# A helical minibinder against an Artemisia annua ankyrin repeat protein

A binder at this site had to cover exposed hydrocarbon on largely helical surface while accommodating the polar groups scattered through it. The target was an ankyrin repeat-containing domain-containing protein from Artemisia annua, possibly just one domain of it, and the binder was a 67-residue minibinder. All structures and binding changes here came from computation, not experiment.

Target: MFRVTDKSTNNGNTTLHITVNSSKNHELLELLLEQIPVSTQLMKLKNSDGSTLLQVAAIVGYTKAANILVTRDRDLLIAKDNKDQTPLAIALSNMHTETFGVCLITSIQEQRIILCLLVQMVTSC

Starting binder: SFYAVLEIVEGVLEGGGTPESIEDAISRIKELIKEYENKTSEEAKKYLNTAKSVLKSLEEILDLVQN

Predicted structure:
């Protein structure tokens, strides 16, 4: 039995990790993500470095994959690898400013949505 | 270093992404850009380009939250 979330390398990479790292094919990534339940928490899918799919996208600077992934699971933005680094920190340290921008904008939008909902509860905004 | 830029950006998230926290981060990034703008090393140029891209992102976000 084979699943795209099964670990297939000595480094604990899944088929999804390999696709983000090497394929540069966002259509393949989308097709593979369709094979898993929408309830699957991608933030918990980590290789031996503690890297999620978004951290791999940040390492290689794959902006389109980053967009697909954060749309699929916003919790990926707060995941930390084994060096305690978020995808935002990884993209910046690798000088992938476009991928960094996606992570930053999405993070701020999520914070603003939460704040707006809290204000609505108090002020009926 | 890139850690200074990262620390400024993380301050926005810790501040809840408010217009005030974004404006503070923009001001701090502009100070870093001014500090490095006359440096000629390739490392400084890459740092400067990264800081300018972060500044553009923060300015775009500020415009979005204020409109």

Each variant was built on and compared with the template, the best design up to that point. Mutated residues belong to the binder, and their contact partners to the target.

## Variant 1

Leu6Phe, Gly16Asp, Val54Ala and Ile61Asn came together. Leu6 had packed on target Ala89 and Leu92, Val54 on Phe100, and Ile61 on Leu104, Ile105 and Ile108, while Gly16 grazed Gln111 and Arg112. Predicted affinity fell, and no reliable pose emerged. A polar amide against three aliphatic side chains was one plausible cost.

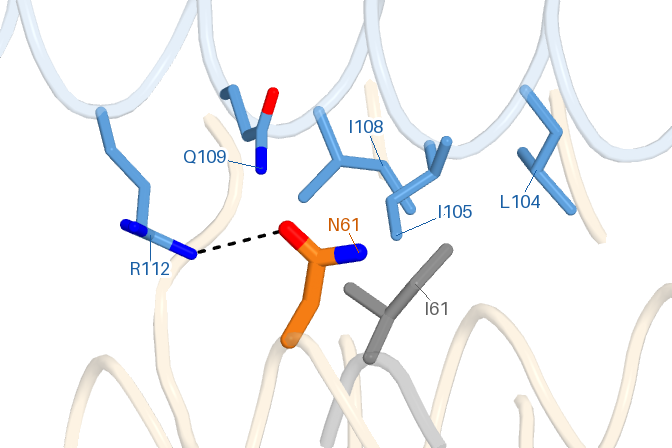
Ile61Asn near target Leu104, Ile105 and Ile108, with the old side chain gray, the new one orange and target residues blue. Here and below, any dashes link polar atoms that lie close in one sampled model; some don't hold up in repeat predictions, and the text doesn't count them.

## Variant 2

Val9Thr altered a helix 1 residue lying against target Phe100 and Leu104, and Ser57Asp a helix 3 residue brushing Gly101 and Leu104. The pair was predicted to strengthen binding and entered the template. Thr9, shaped much like valine, kept both partners, Asp57 skimmed Thr97 and Gly101, and binder Phe2 gained Leu92. These shifts did not clearly explain the gain.

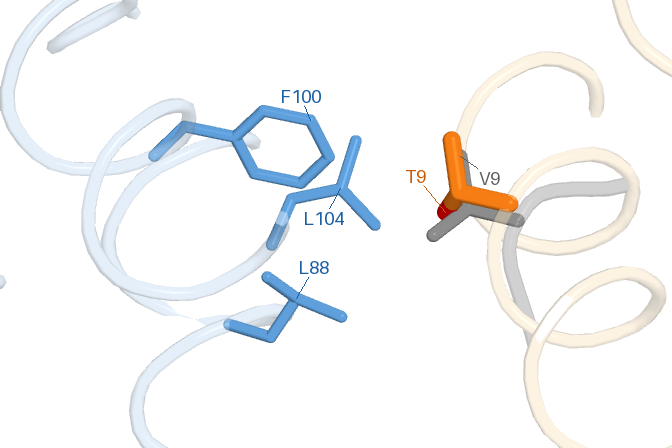
Val9Thr with target Leu88, Phe100 and Leu104.

## Variant 3

Leu13Ala shortened a side chain resting on target Ser107 and Ile108, while Gly17Lys changed a loop residue near Ile108, Gln111 and Arg112. Predicted affinity fell sharply, with no dependable pose. Alanine may have left a gap, or the lysine may have been repelled by Arg112.

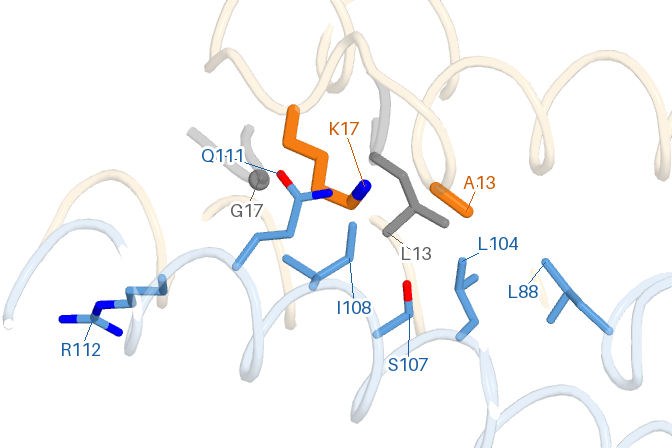
Leu13Ala and Gly17Lys near target Ser107, Ile108 and Arg112.

## Variant 4

Leu58Ile and Val65Ala both lay in helix 3, where Leu58 had brushed target Leu104 and Val65 had packed on Arg112. The variant was expected to be a much weaker binder, and its placement was uncertain. Alanine would cover less of the arginine's hydrocarbon stem, though branching at 58 could also have mattered.

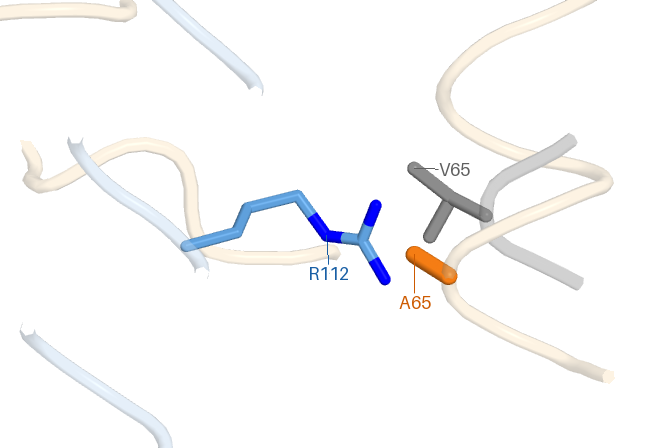
Val65Ala beside target Arg112.

## Variant 5

Thr9Tyr and Lys46Leu replaced residues touching target Phe100 and Leu104, and Met95, respectively. They were predicted to weaken binding greatly, and no convincing complex formed. Tyrosine was possibly too large for a space that had accepted valine and threonine.

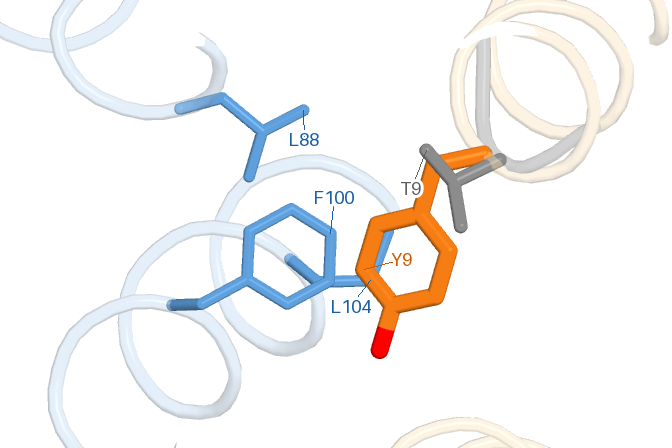
Thr9Tyr, laid onto the earlier design's pose, with target Leu88, Phe100 and Leu104.

## Variant 6

This variant combined Phe2Asp, Leu13Phe, Gly16Val and Lys46Tyr. Phe2 had covered target Leu92 and Met95, Leu13 Ser107 and Ile108, and Lys46 Met95; Gly16 grazed Gln111, Arg112 and Leu115. Predicted affinity fell steeply, without a trustworthy pose. Charge on a nonpolar patch and added bulk elsewhere were both suspects.

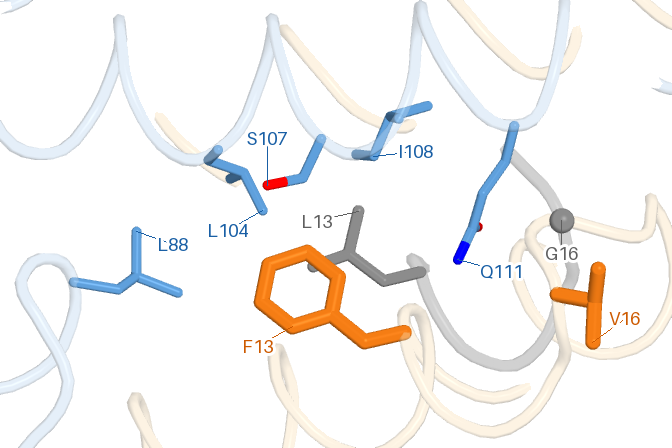
Leu13Phe and Gly16Val near target Leu104, Ser107, Ile108 and Gln111.

## Variant 7

Phe2Leu and Leu13Trp changed the contacts with target Leu92 and Met95 and with Ser107 and Ile108. Pro19Leu and Leu58Phe accompanied them, at positions just reaching Arg112 and Leu104. A far weaker binder was expected, and no pose was well supported. The indole may have crowded the interface, or losing proline may have disturbed helix 2.

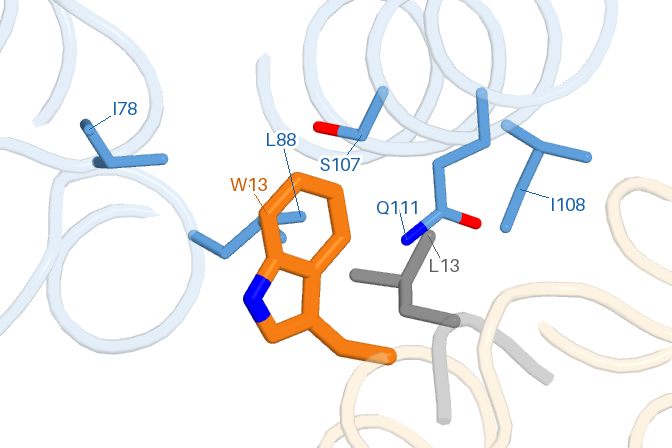
Leu13Trp with target Leu88, Ser107, Ile108 and Gln111.

## Variant 8

Phe2Gln removed the ring from target Leu92 and Met95, and Gly17Glu added an acid near Ile108, Gln111 and Arg112. Predicted affinity fell. Glu17 formed a salt bridge with Arg74 and packed on Ile108, but Gln2 only skimmed Leu92 and Ser93. Binder Val5, Val12 and Leu13 each lost a partner, which seemingly outweighed the salt bridge and new packing by binder Leu13 and Leu64.

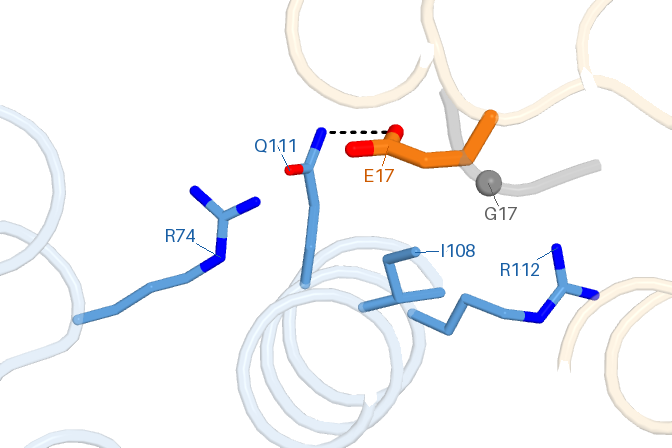
Gly17Glu with target Arg74, Ile108, Gln111 and Arg112.

## Variant 9

Phe2Leu, over target Leu92 and Met95, was paired with Leu13Tyr, over Ser107 and Ile108. The combination was predicted to weaken binding severely and gave no credible pose. All three aromatics at 13 had now fared badly, suggesting limited room, although none was tested alone.

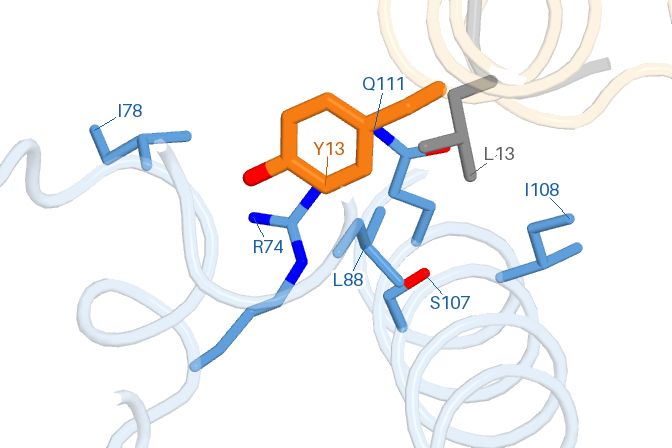
Leu13Tyr near target Leu88, Ser107, Ile108 and Gln111.

## Variant 10

Leu6Ile reshaped a residue nestled against target Leu88, Ala89 and Leu92, and Ser53Leu enlarged one against Thr97. Predicted affinity fell a long way, leaving the pose unresolved. Isoleucine's earlier branch may have fitted poorly, or leucine may have pushed helix 3 away.

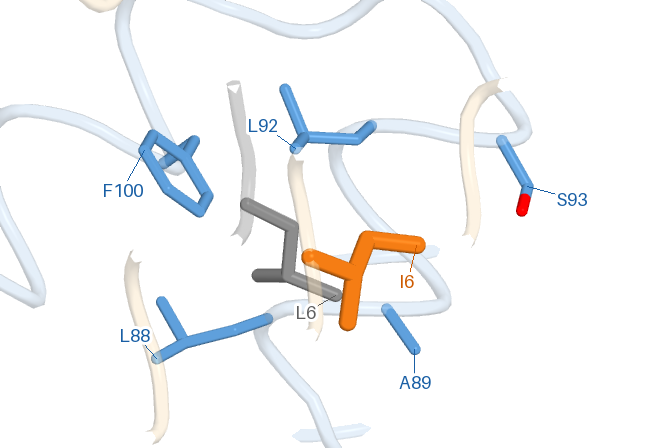
Leu6Ile with target Leu88, Ala89 and Leu92.

## Variant 11

Phe2Leu, Leu13Ile, Gly16Ala and Ser53Ala were combined. Phe2 had lain on target Leu92 and Met95, Leu13 on Ser107 and Ile108, and Ser53 on Thr97, with Gly16 grazing Gln111, Arg112 and Leu115. This was expected to be a stronger binder and became the template. Leu2 and Ala53 kept their predecessors' partners, Ile13 met Leu104, Ser107 and Gln111, and Ala16 packed on Leu115. Compact nonpolar groups probably fitted more closely, but no single mutation could be credited.

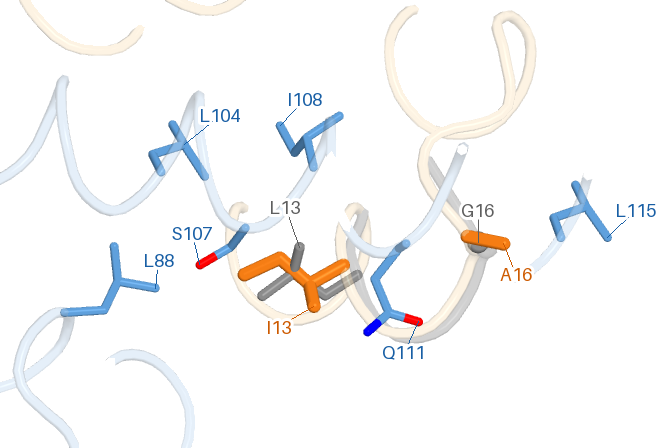
Leu13Ile and Gly16Ala with target Leu104, Ser107, Gln111 and Leu115.

## Variant 12

Gly11Asp changed a position with no steady target contact, and Lys46Arg one lying on target Met95. Predicted affinity was essentially unchanged, so the template stayed. Asp11 made no lasting contact and Arg46 still packed on Met95, presumably because either long stem could serve.

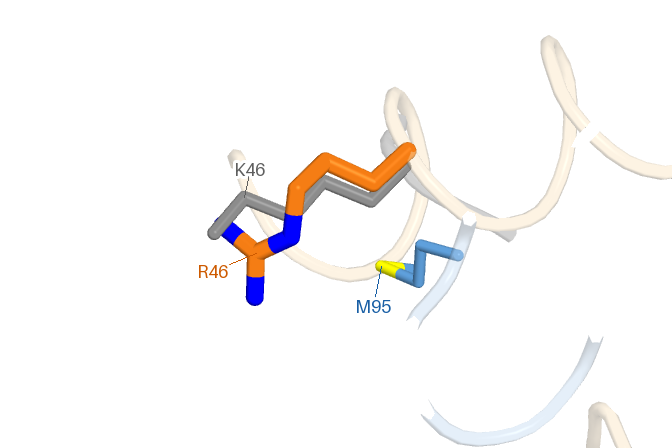
Lys46Arg beside target Met95.

## Variant 13

Leu2Trp, Val5Ala, Thr50Val and Leu58Phe were made together. Leu2 had touched target Leu92 and Met95, Val5 Leu92, Thr50 Thr97, and Leu58, faintly, Leu104. The set was predicted to weaken binding markedly, with no reliable pose. Enlarging one partner of Leu92 while shrinking another may have spoiled the fit.

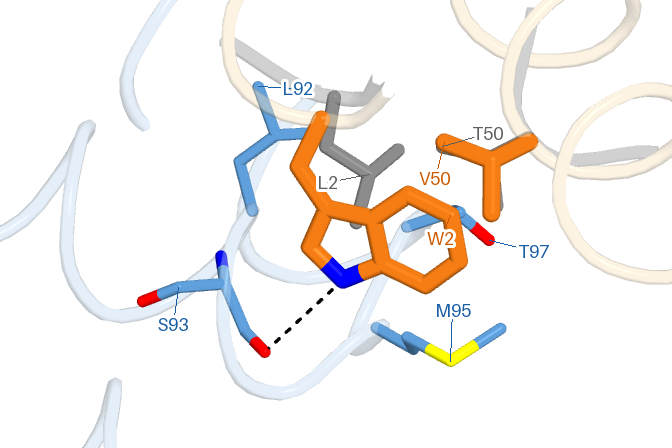
Leu2Trp and Thr50Val near target Leu92, Met95 and Thr97.

## Variant 14

Leu2Glu and Leu6Met altered the residues covering target Leu88, Ala89, Leu92 and Met95. Ala16Ser and Leu58Val changed contacts with Leu115 and, marginally, Leu104. Predicted affinity fell heavily, and the binder could not be placed with confidence. As with aspartate earlier, an acid at 2 probably suited its nonpolar surroundings poorly.

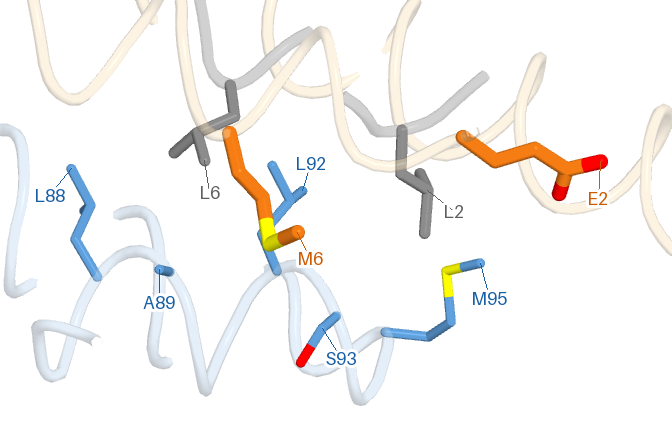
Leu6Met and Leu2Glu with target Leu88, Ala89, Leu92 and Met95.

## Variant 15

Ile13Val trimmed a residue touching target Leu104, Ser107 and Gln111, and Asp57Ser one brushing Thr97 and Gly101. The result was expected to be a much weaker binder. Val13 retained only Ser107, and Ser57 only grazed Gly101, so both side chains may have been too short.

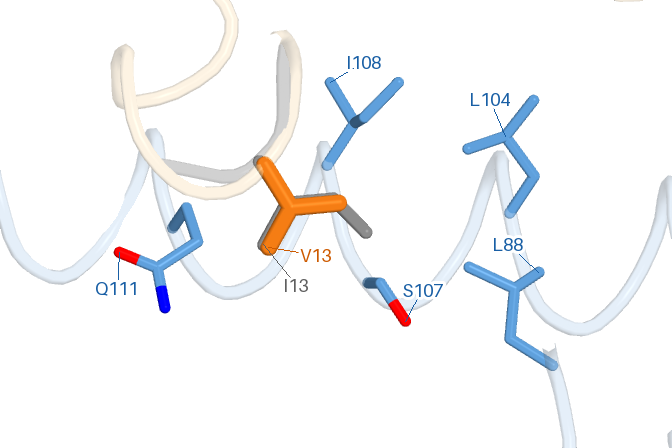
Ile13Val with target Leu104, Ser107 and Gln111.

## Variant 16

Glu42Val changed a helix 3 residue without steady target contact, and Asp57Asn neutralized the one skimming target Thr97 and Gly101. Predicted affinity rose, and both mutations were carried forward. Val42 stayed clear of the target, while Asn57 hydrogen-bonded to the Thr97 backbone. This was the likelier source of the gain, since an amide can donate to a carbonyl and a carboxylate cannot. Contacts of binder Leu2 with Leu92, Ile13 with Gln111 and Ala16 with Leu115 were lost.

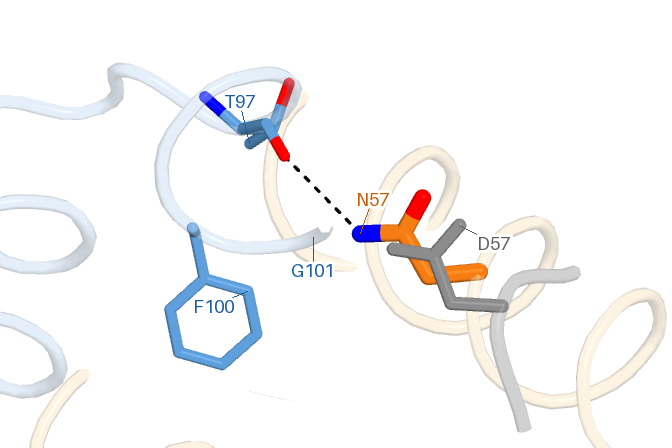
Asp57Asn with target Thr97, Phe100 and Gly101.

## Variant 17

Ile13Leu, Ala16Gly and Ala53Ser restored starting residues, alongside Lys46Arg. Ile13 had packed on target Leu104 and Ser107, Lys46 on Met95 and Ala53 on Thr97; Ala16 packed on Arg112 and bonded to it through its backbone. These mutations were predicted to weaken binding. Leu13 traded Leu104 for Ile108, Gly16 lost its hold on Arg112, and binder Leu6 lost Leu88, although Leu2 regained Leu92. Positions 46 and 53 kept their partners, pointing toward 13 and 16 as causes.

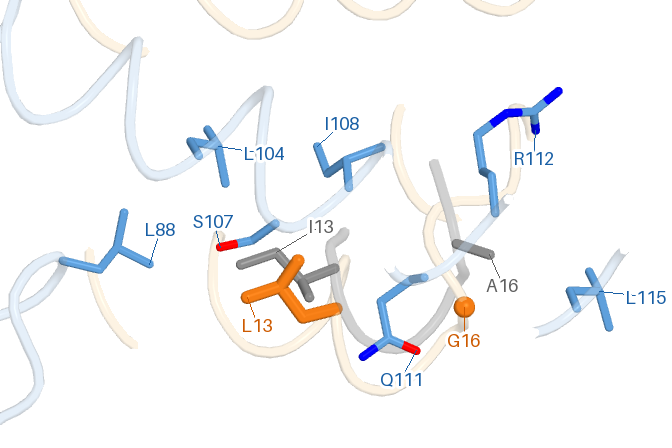
Ile13Leu and Ala16Gly with target Leu104, Ser107, Ile108 and Arg112.

## Variant 18

Glu14Asp, Gly17Leu, Val54Leu and Val65Glu came next. Glu14 had grazed target Gln111, the Gly17 backbone had hydrogen-bonded to Arg112, and Val54 and Val65 had packed on Phe100 and Arg112. Predicted affinity fell drastically, with no dependable pose. The loop may have needed glycine's flexibility, as every variant replacing Gly17 had lost ground.

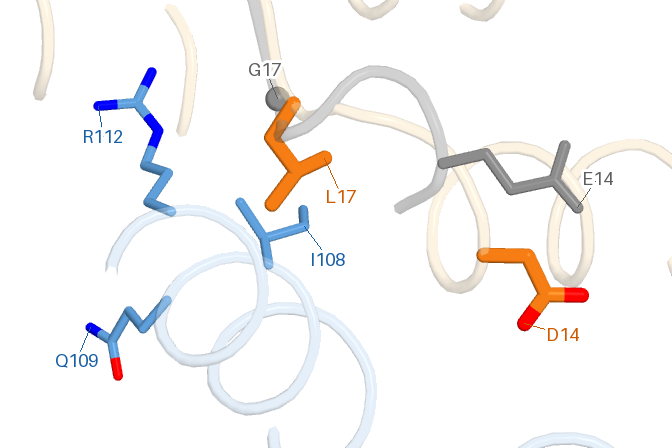
Gly17Leu and Glu14Asp, laid onto the earlier design's pose, near target Ile108, Gln109 and Arg112.

## Variant 19

Thr18Ser changed a loop residue brushing target Arg112, and Asn57Asp replaced the amide bonded to the Thr97 backbone. A far weaker binder was expected. Ser18 still brushed Arg112 and binder Ile13 regained Gln111, but Asp57 merely skimmed Thr97 and Gly101. The lost hydrogen bond was the likeliest cause, consistent with variant 16.

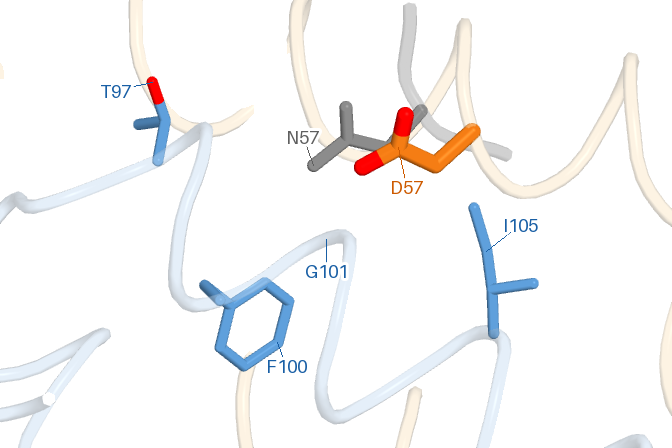
Asn57Asp with target Thr97, Phe100, Gly101 and Ile105.

## The resulting design

Variant 16 was the best overall, with a confidently modelled interface and predicted affinity far above the start. It carried Phe2Leu, Val9Thr, Leu13Ile, Gly16Ala, Glu42Val, Ser53Ala and Ser57Asn.

Final binder: SLYAVLEITEGVIEGAGTPESIEDAISRIKELIKEYENKTSVEAKKYLNTAKAVLKNLEEILDLVQN

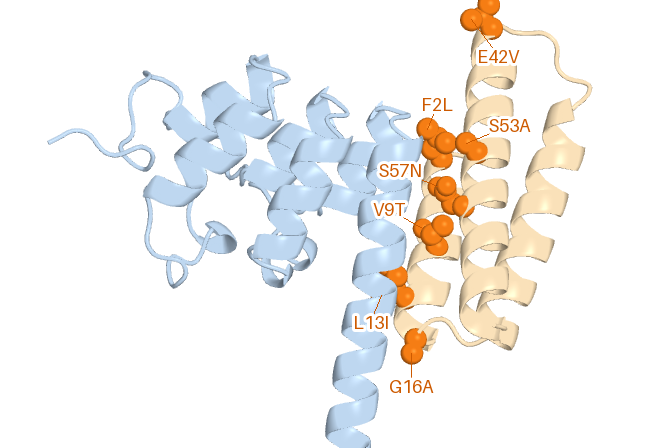
The final complex, with the target pale blue, the binder pale orange and side chains differing from the start as orange spheres.

## What this target wants

The predictions favored modestly sized, mostly aliphatic side chains. In binder helix 1, Leu2, Val5 and Leu6 covered target Leu88, Ala89, Leu92 and Met95, while Thr9, Val12 and Ile13 covered Phe100, Leu104, Ser107 and Ile108. Helix 3 set a long stem at 46 on target Met95, Ala53 on Thr97, Val54 on Phe100, Ile61 on Leu104, Ile105 and Ile108, and Val65 on Arg112.

The favored polar contacts involved backbone: a neutral amide at binder 57 bonded to the main chain of target Thr97, and the main chain of binder Ala16 and Gly17 held target Arg112.

The predictions disfavored aromatics at binder 9 and 13, shorter residues at 13, polar residues at 2, and replacing Leu6, Gly17 or Leu58. Because mutations always came in groups, each preference remained an inference.